A nanobody against a Streptomyces RNase A-like domain

The site on this RNase A-like domain-containing protein from Streptomyces poses a mixed chemical problem. Its helices and glycine-rich loops set hydrophobic side chains beside charges and exposed backbone, and a binder must cover the former without leaving the latter buried and unpaired. All structures and effects on binding here are computed predictions, not measurements.

The target is: MTAGNAFPGVAHTLDEHVGISDARAIELAGRKSSGRNSVFVDHSTAQQVADYAVAFNKTRIKNWLRGSQQQLPFSGRFGANTSLGNTFYADGTRVATGNGYFIQLTRAKGHPGGFYISTLYPK

The starting nanobody is: EVQLVESGGGLVQPGGSLRLSCAASGRIDDIGVLGWYRQAPGKGRELVAGILIVVDSTGYADSVKGRFTISRDNAKNTLYLQMNSLRPEDTAVYYCAFHKLSLLYFRVSGEEYWGQGTLVTVSS

Computed backbone of the complex, before any changes:
Amino acid sequence: MTAGNAFPGVAHTLDEHVGISDARAIELAGRKSSGRNSVFVDHSTAQQVADYAVAFNKTRIKNWLRGSQQQLPFSGRFGANTSLGNTFYADGTRVATGNGYFIQLTRAKGHPGGFYISTLYPK
Amino acid sequence: EVQLVESGGGLVQPGGSLRLSCAASGRIDDIGVLGWYRQAPGKGRELVAGILIVVDSTGYADSVKGRFTISRDNAKNTLYLQMNSLRPEDTAVYYCAFHKLSLLYFRVSGEEYWGQGTLVTVSS
């Protein structure tokens, strides 16, 4: 069963932050007001960060689920001081990130568990 | 290895209620969904309700929201589906399933375990 196509936010993370080429990341950086776009080093790292972020923050997420806020953004760190990916700038500059991540959860009707990851990137 | 056994199906009149049970044995991983699916004759299998175990959060198909309630008794390792206000279109074989889930891709990422199913018939 495939859930990714039913939830545009999942496609957003995959289209912009996971498994894309350097050229694509630079192009995206040029479109964003921040002037940058970060990308995980690989799919395995992104998956590990996603799983870790949810499991480590389960109390925060449970509290959110009891409330009414549609989205839950937060940041954290994964692993020791190992780079999780690269930040790209419109001029082609590439800078390794630290071990930080940003994640946003969004409530989703009809999804097992009631939410999905709508944004995830290294920083 | 996970084994899942459903029970509680039967014949019920429209507007009636049934409670399905799913006894789970074996290791249930935190990053996974334990849920109920159904398959009506000639149709594909569809999600009814699920629990994302790591945060104990629930989700429902629009067609059953407000009428069905999923719950879990962790001590008995048992999943339940309380079905109220049943309609003829709820007639289906109901399956209990456990799926390892990729939270990043929102899709099955590993082994799937399915019960053998329990028939629910809603008919006057």

Residues are numbered sequentially along each chain, not by an antibody scheme. Every substitution is in the binder, and each mutant is built on the running best.

Introduced into the starting design, isoleucine in place of Leu52 produces a predicted loss in binding. This CDR2 leucine rests against target Phe115. Isoleucine keeps that contact and adds target Pro112 and Gly113, but binder Phe106 loses target Tyr116. Branching nearer the backbone may disturb the neighbouring packing.

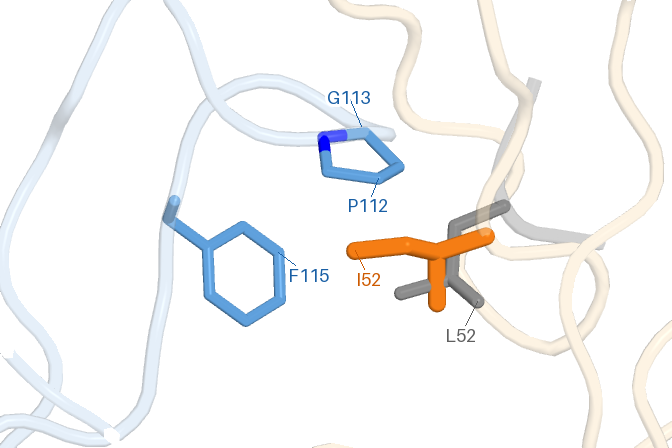
Isoleucine (orange) in place of Leu52 (gray), with target Pro112, Gly113 and Phe115 in blue. Throughout, dashed lines are the polar contacts of just the one model drawn; the discussion ignores those that don't recur across predictions.

With asparagine in place of Leu103, predicted binding is far worse. The CDR3 leucine lies against target Val54, on a helix, whereas the mutant has no reliable placement on the target. A polar amide is probably a poor match for this hydrophobic spot.

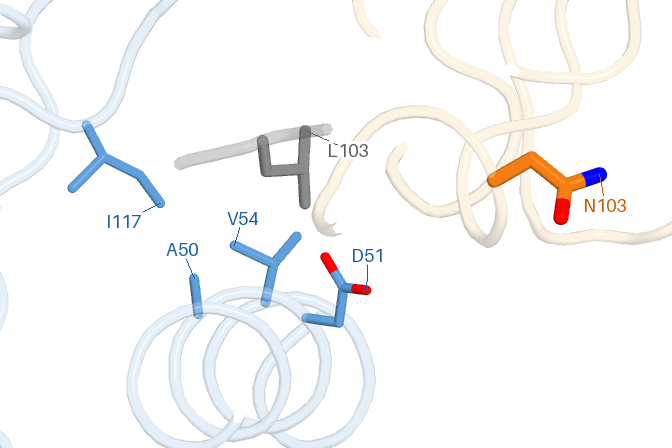
Asparagine in place of Leu103, overlaid on the earlier pose, with target Ala50, Asp51, Val54 and Ile117.

Next is glutamate in place of Thr58, and the result is a tighter predicted binder. Either residue only grazes target Gly113 and Gly114, so the benefit seems indirect. Elsewhere, binder Asp56 gains a salt bridge to target Lys62, while binder Asp62 and His99 meet target Lys109 and Ala3, respectively. Glu58 is carried forward.

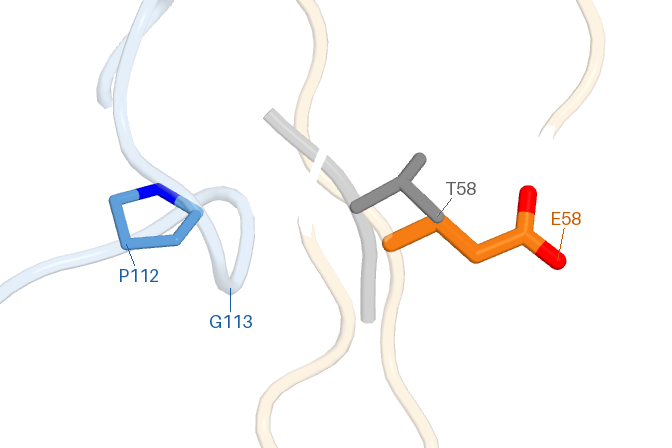
Glutamate in place of Thr58, with target Pro112 and Gly113.

Introduced into the running best, glycine in place of Leu101 lowers predicted binding. The leucine has no lasting target contact here, and glycine merely brushes target Asp51. Nearby CDR3 contacts are reshuffled, and binder Asp56 loses its salt bridge. Glycine may leave the loop too flexible.

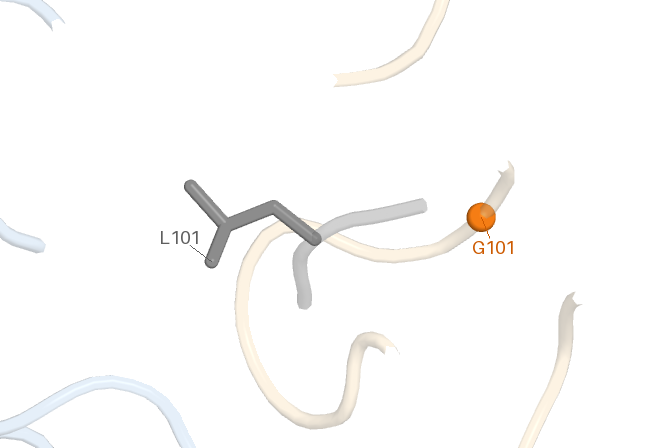
Glycine in place of Leu101, with the old binder overlaid on the new pose.

With glutamate in place of Tyr105, modelled binding is better. Like the tyrosine, glutamate lies against target Leu14, but it also hydrogen-bonds to target His43 and pairs backbone to backbone with target Val10. Binder Leu104 gains target Thr13 as well. A carboxylate is a good partner for histidine and may help seat CDR3. Glu105 stays.

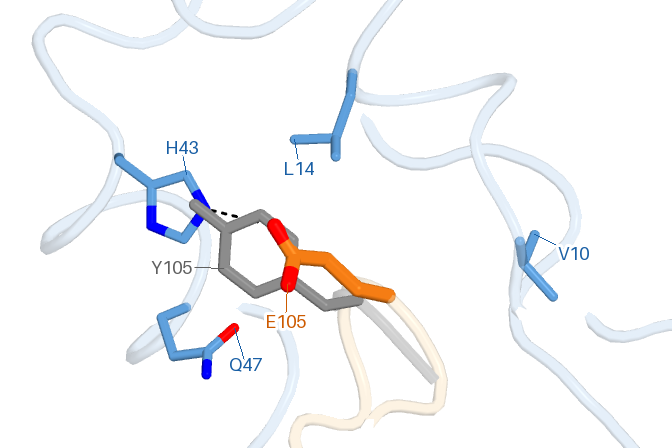
Glutamate in place of Tyr105, with target Val10, Leu14, His43 and Gln47.

Now we take glycine in place of Phe106, and this mutant is predicted to bind more loosely. The ring sits against target His111, Phe115 and Tyr116, while glycine only skims target Asn5, Phe7 and Val10. Binder Leu47 also loses target Gly110 and His111. Removing the ring probably leaves an aromatic cluster unfilled.

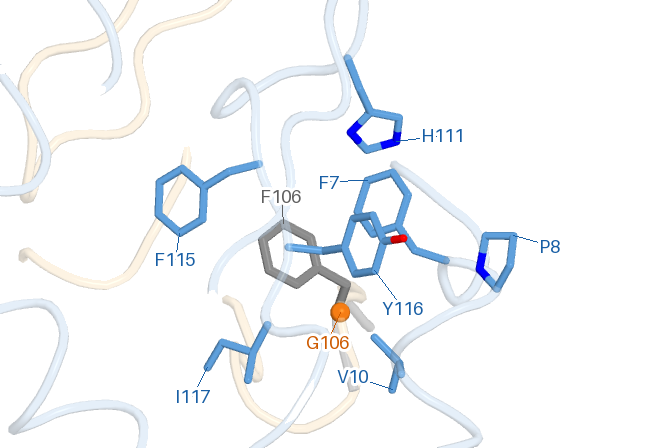
Glycine in place of Phe106, with target residues including Phe7, His111, Phe115 and Tyr116.

Introduced into the running best, tyrosine in place of Leu101 produces a predicted gain in binding. By this stage the leucine touches target Phe7, and tyrosine spans both Phe7 and Pro112. Binder Phe106 gains target Phe7, Gly9 and Ala11, although binder Tyr37 and His99 lose contacts. Aromatic rings sit well against phenylalanine and proline, which may explain the gain. We keep Tyr101.

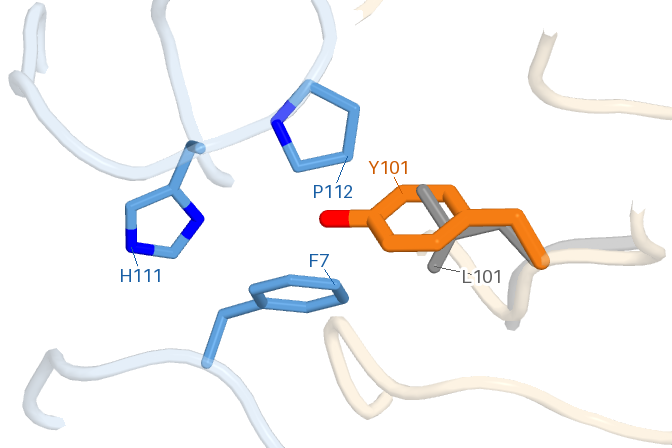
Tyrosine in place of Leu101, with target Phe7, His111 and Pro112.

With tyrosine in place of the binder's Val54, computed binding is far worse. The CDR2 valine fits against target Ala55, whereas tyrosine hardly reaches target Val54 and Lys58. The ring is probably too large to settle on this part of the helix.

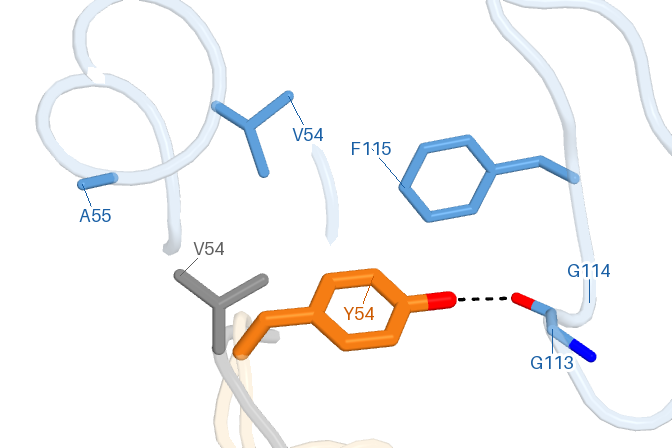
Tyrosine in place of binder Val54, with target residues including Val54, Ala55 and Phe115.

The next mutant has glutamate in place of Arg107, and it is a much looser predicted binder. Arginine brushes target Asn5, Ala6 and Phe7, and glutamate holds no steady contact. Binder Asp56 and Asp62 lose their salt bridges to target Lys62 and Lys109. The charge reversal may act on the wider interface, since the local contacts explain little.

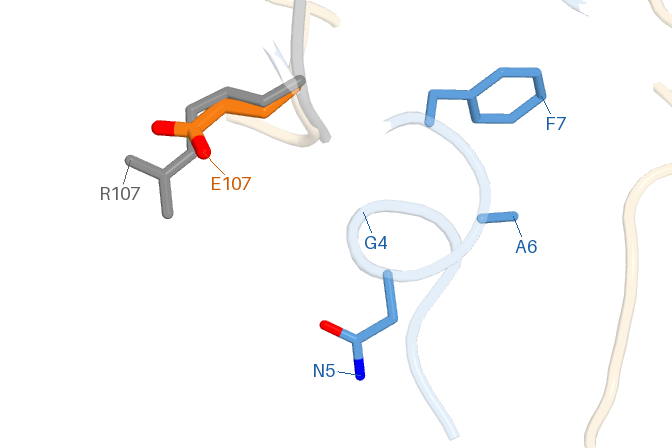
Glutamate in place of Arg107, with target Gly4, Asn5, Ala6 and Phe7.

Introduced into the running best, isoleucine in place of Arg107 weakens predicted binding. It turns arginine's glancing contacts into firmer packing against target Ala6, so the contacts do not explain the loss. Both mutants at this position suggest that arginine's charge or length matters.

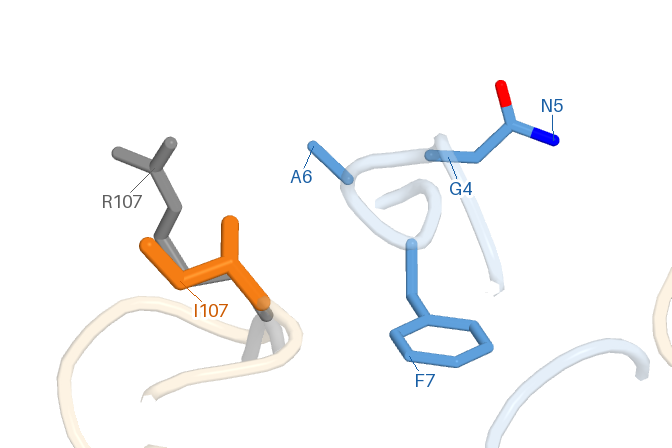
Isoleucine in place of Arg107, with target Gly4, Asn5, Ala6 and Phe7.

With phenylalanine in place of Leu103, binding is expected to be far worse. The ring retains target Val54 and adds Phe115 and Ile117, but binder Leu47 loses target Phe7, His111 and Pro112. Extra bulk may prop the framework away. Together with asparagine, this suggests that both size and hydrophobicity count here.

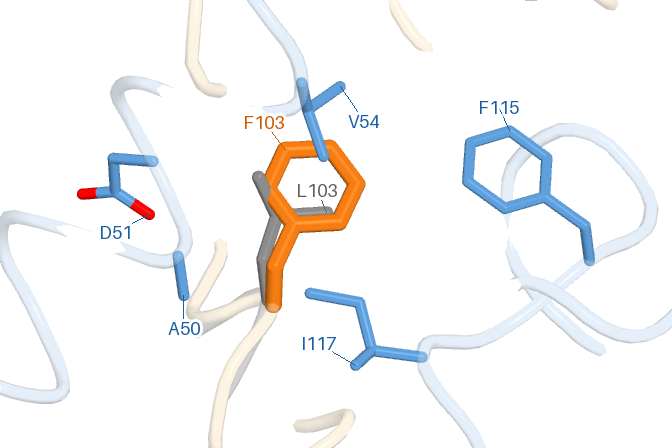
Phenylalanine in place of Leu103, with target residues including Val54, Phe115 and Ile117.

We turn to aspartate in place of Tyr101, which gives a much looser modelled binder. Packing against target Phe7 and Pro112 gives way to faint contact with target Gln47 and Asp51. The binder shifts, and both salt bridges to the target lysines break. Losing the ring probably hurts, and the nearby like charge may add to the cost.

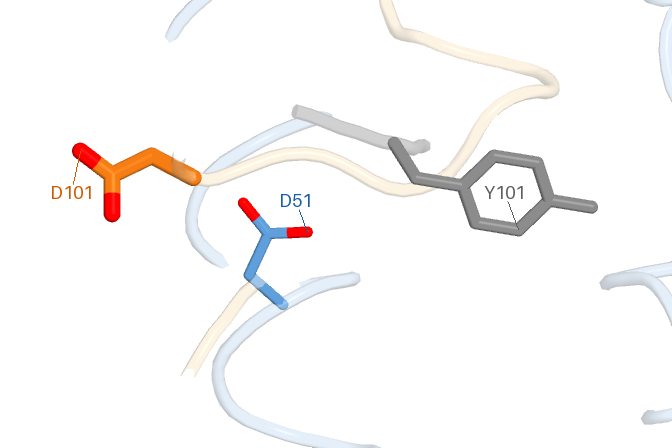
Aspartate in place of Tyr101, with target Asp51 and the old binder overlaid on the new pose.

Introduced into the running best, serine in place of Val108 produces a large predicted loss in binding. Valine only grazes target Gly4, Asn5 and Phe7, and serine makes no lasting contact. Binder Tyr95, Leu104 and Phe106 lose target Met1, Thr13 and Phe7, respectively, so valine may be supporting the shape of CDR3.

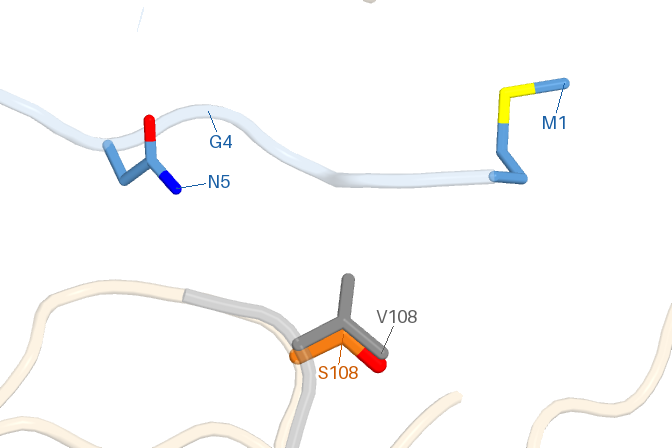
Serine in place of Val108, with target Met1, Gly4 and Asn5.

With methionine in place of Leu104, predicted binding is far worse. Leucine bridges two target helices, touching Thr13 and Leu14 on one and His43, Ala46 and Gln47 on the other. Methionine keeps only the second group, and the binder moves on the target. Leucine's branched shape seems to matter beyond its hydrophobicity.

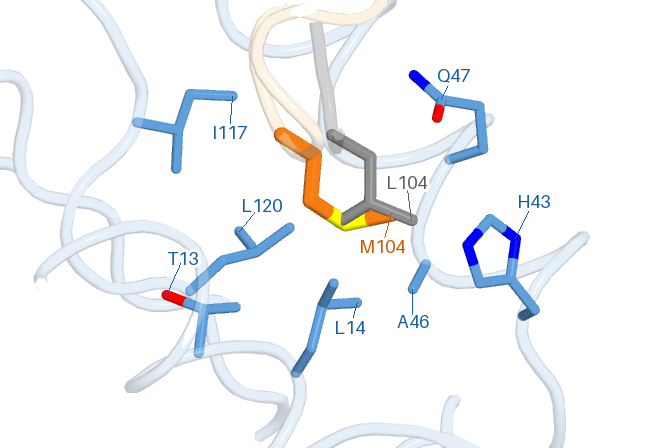
Methionine in place of Leu104, with target residues including Thr13, Leu14, His43, Ala46 and Gln47.

Now consider aspartate in place of Val55, which yields a much looser predicted binder. This CDR2 valine nestles against target Ile61, Lys62 and Phe115, while the mutant finds no dependable binding position. Burying a carboxylate there probably costs more than the nearby lysine can repay.

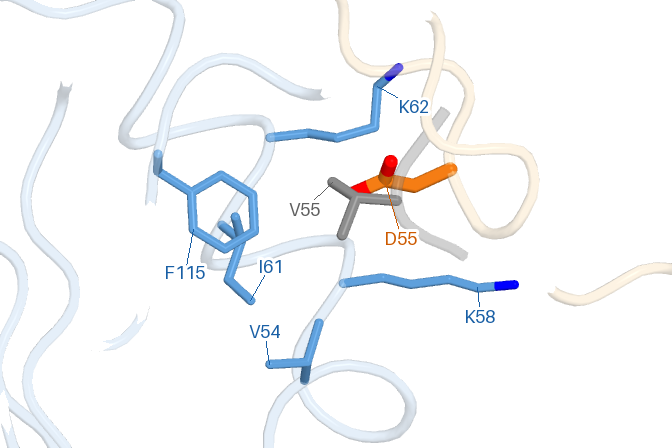
Aspartate in place of Val55, overlaid on the earlier pose, with target residues including Ile61, Lys62 and Phe115.

The best design overall carries Glu58, Tyr101 and Glu105. Its interface is confidently modelled, and it is predicted to bind far better than the starting nanobody.

Its sequence is: EVQLVESGGGLVQPGGSLRLSCAASGRIDDIGVLGWYRQAPGKGRELVAGILIVVDSEGYADSVKGRFTISRDNAKNTLYLQMNSLRPEDTAVYYCAFHKYSLLEFRVSGEEYWGQGTLVTVSS

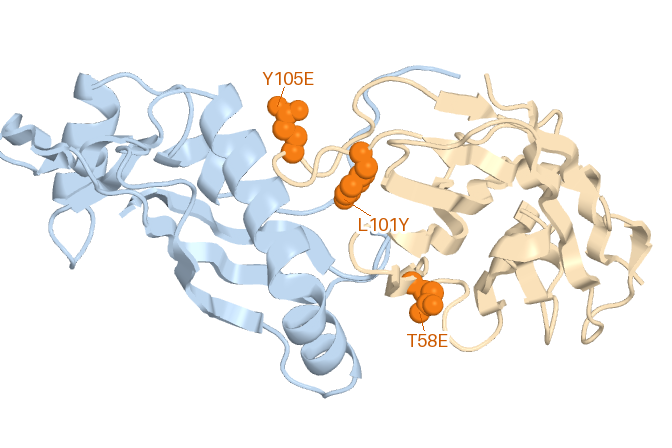
The final complex, with the target pale blue, the binder pale orange and the side chains of Glu58, Tyr101 and Glu105 as orange spheres.

So what does this target want? Along its helices, the predictions favor closely fitted aliphatic side chains: valines at binder positions 54 and 55, and leucines at 103 and 104, with Leu52 against target Phe115. Against the target loops bearing Phe7, His111 and Pro112, they favor aromatic rings at binder positions 101 and 106.

Among polar residues, they favor binder Glu105 beside target His43, and binder Glu58, apparently for an indirect effect. Binder Asp56 and Asp62 pair with target Lys62 and Lys109, though neither is tested by substitution. The predictions argue against polar or oversized groups at the aliphatic positions, glycine at 101 or 106, and aspartate at 101. They also favor keeping binder Arg107 and Val108, however lightly these touch the target.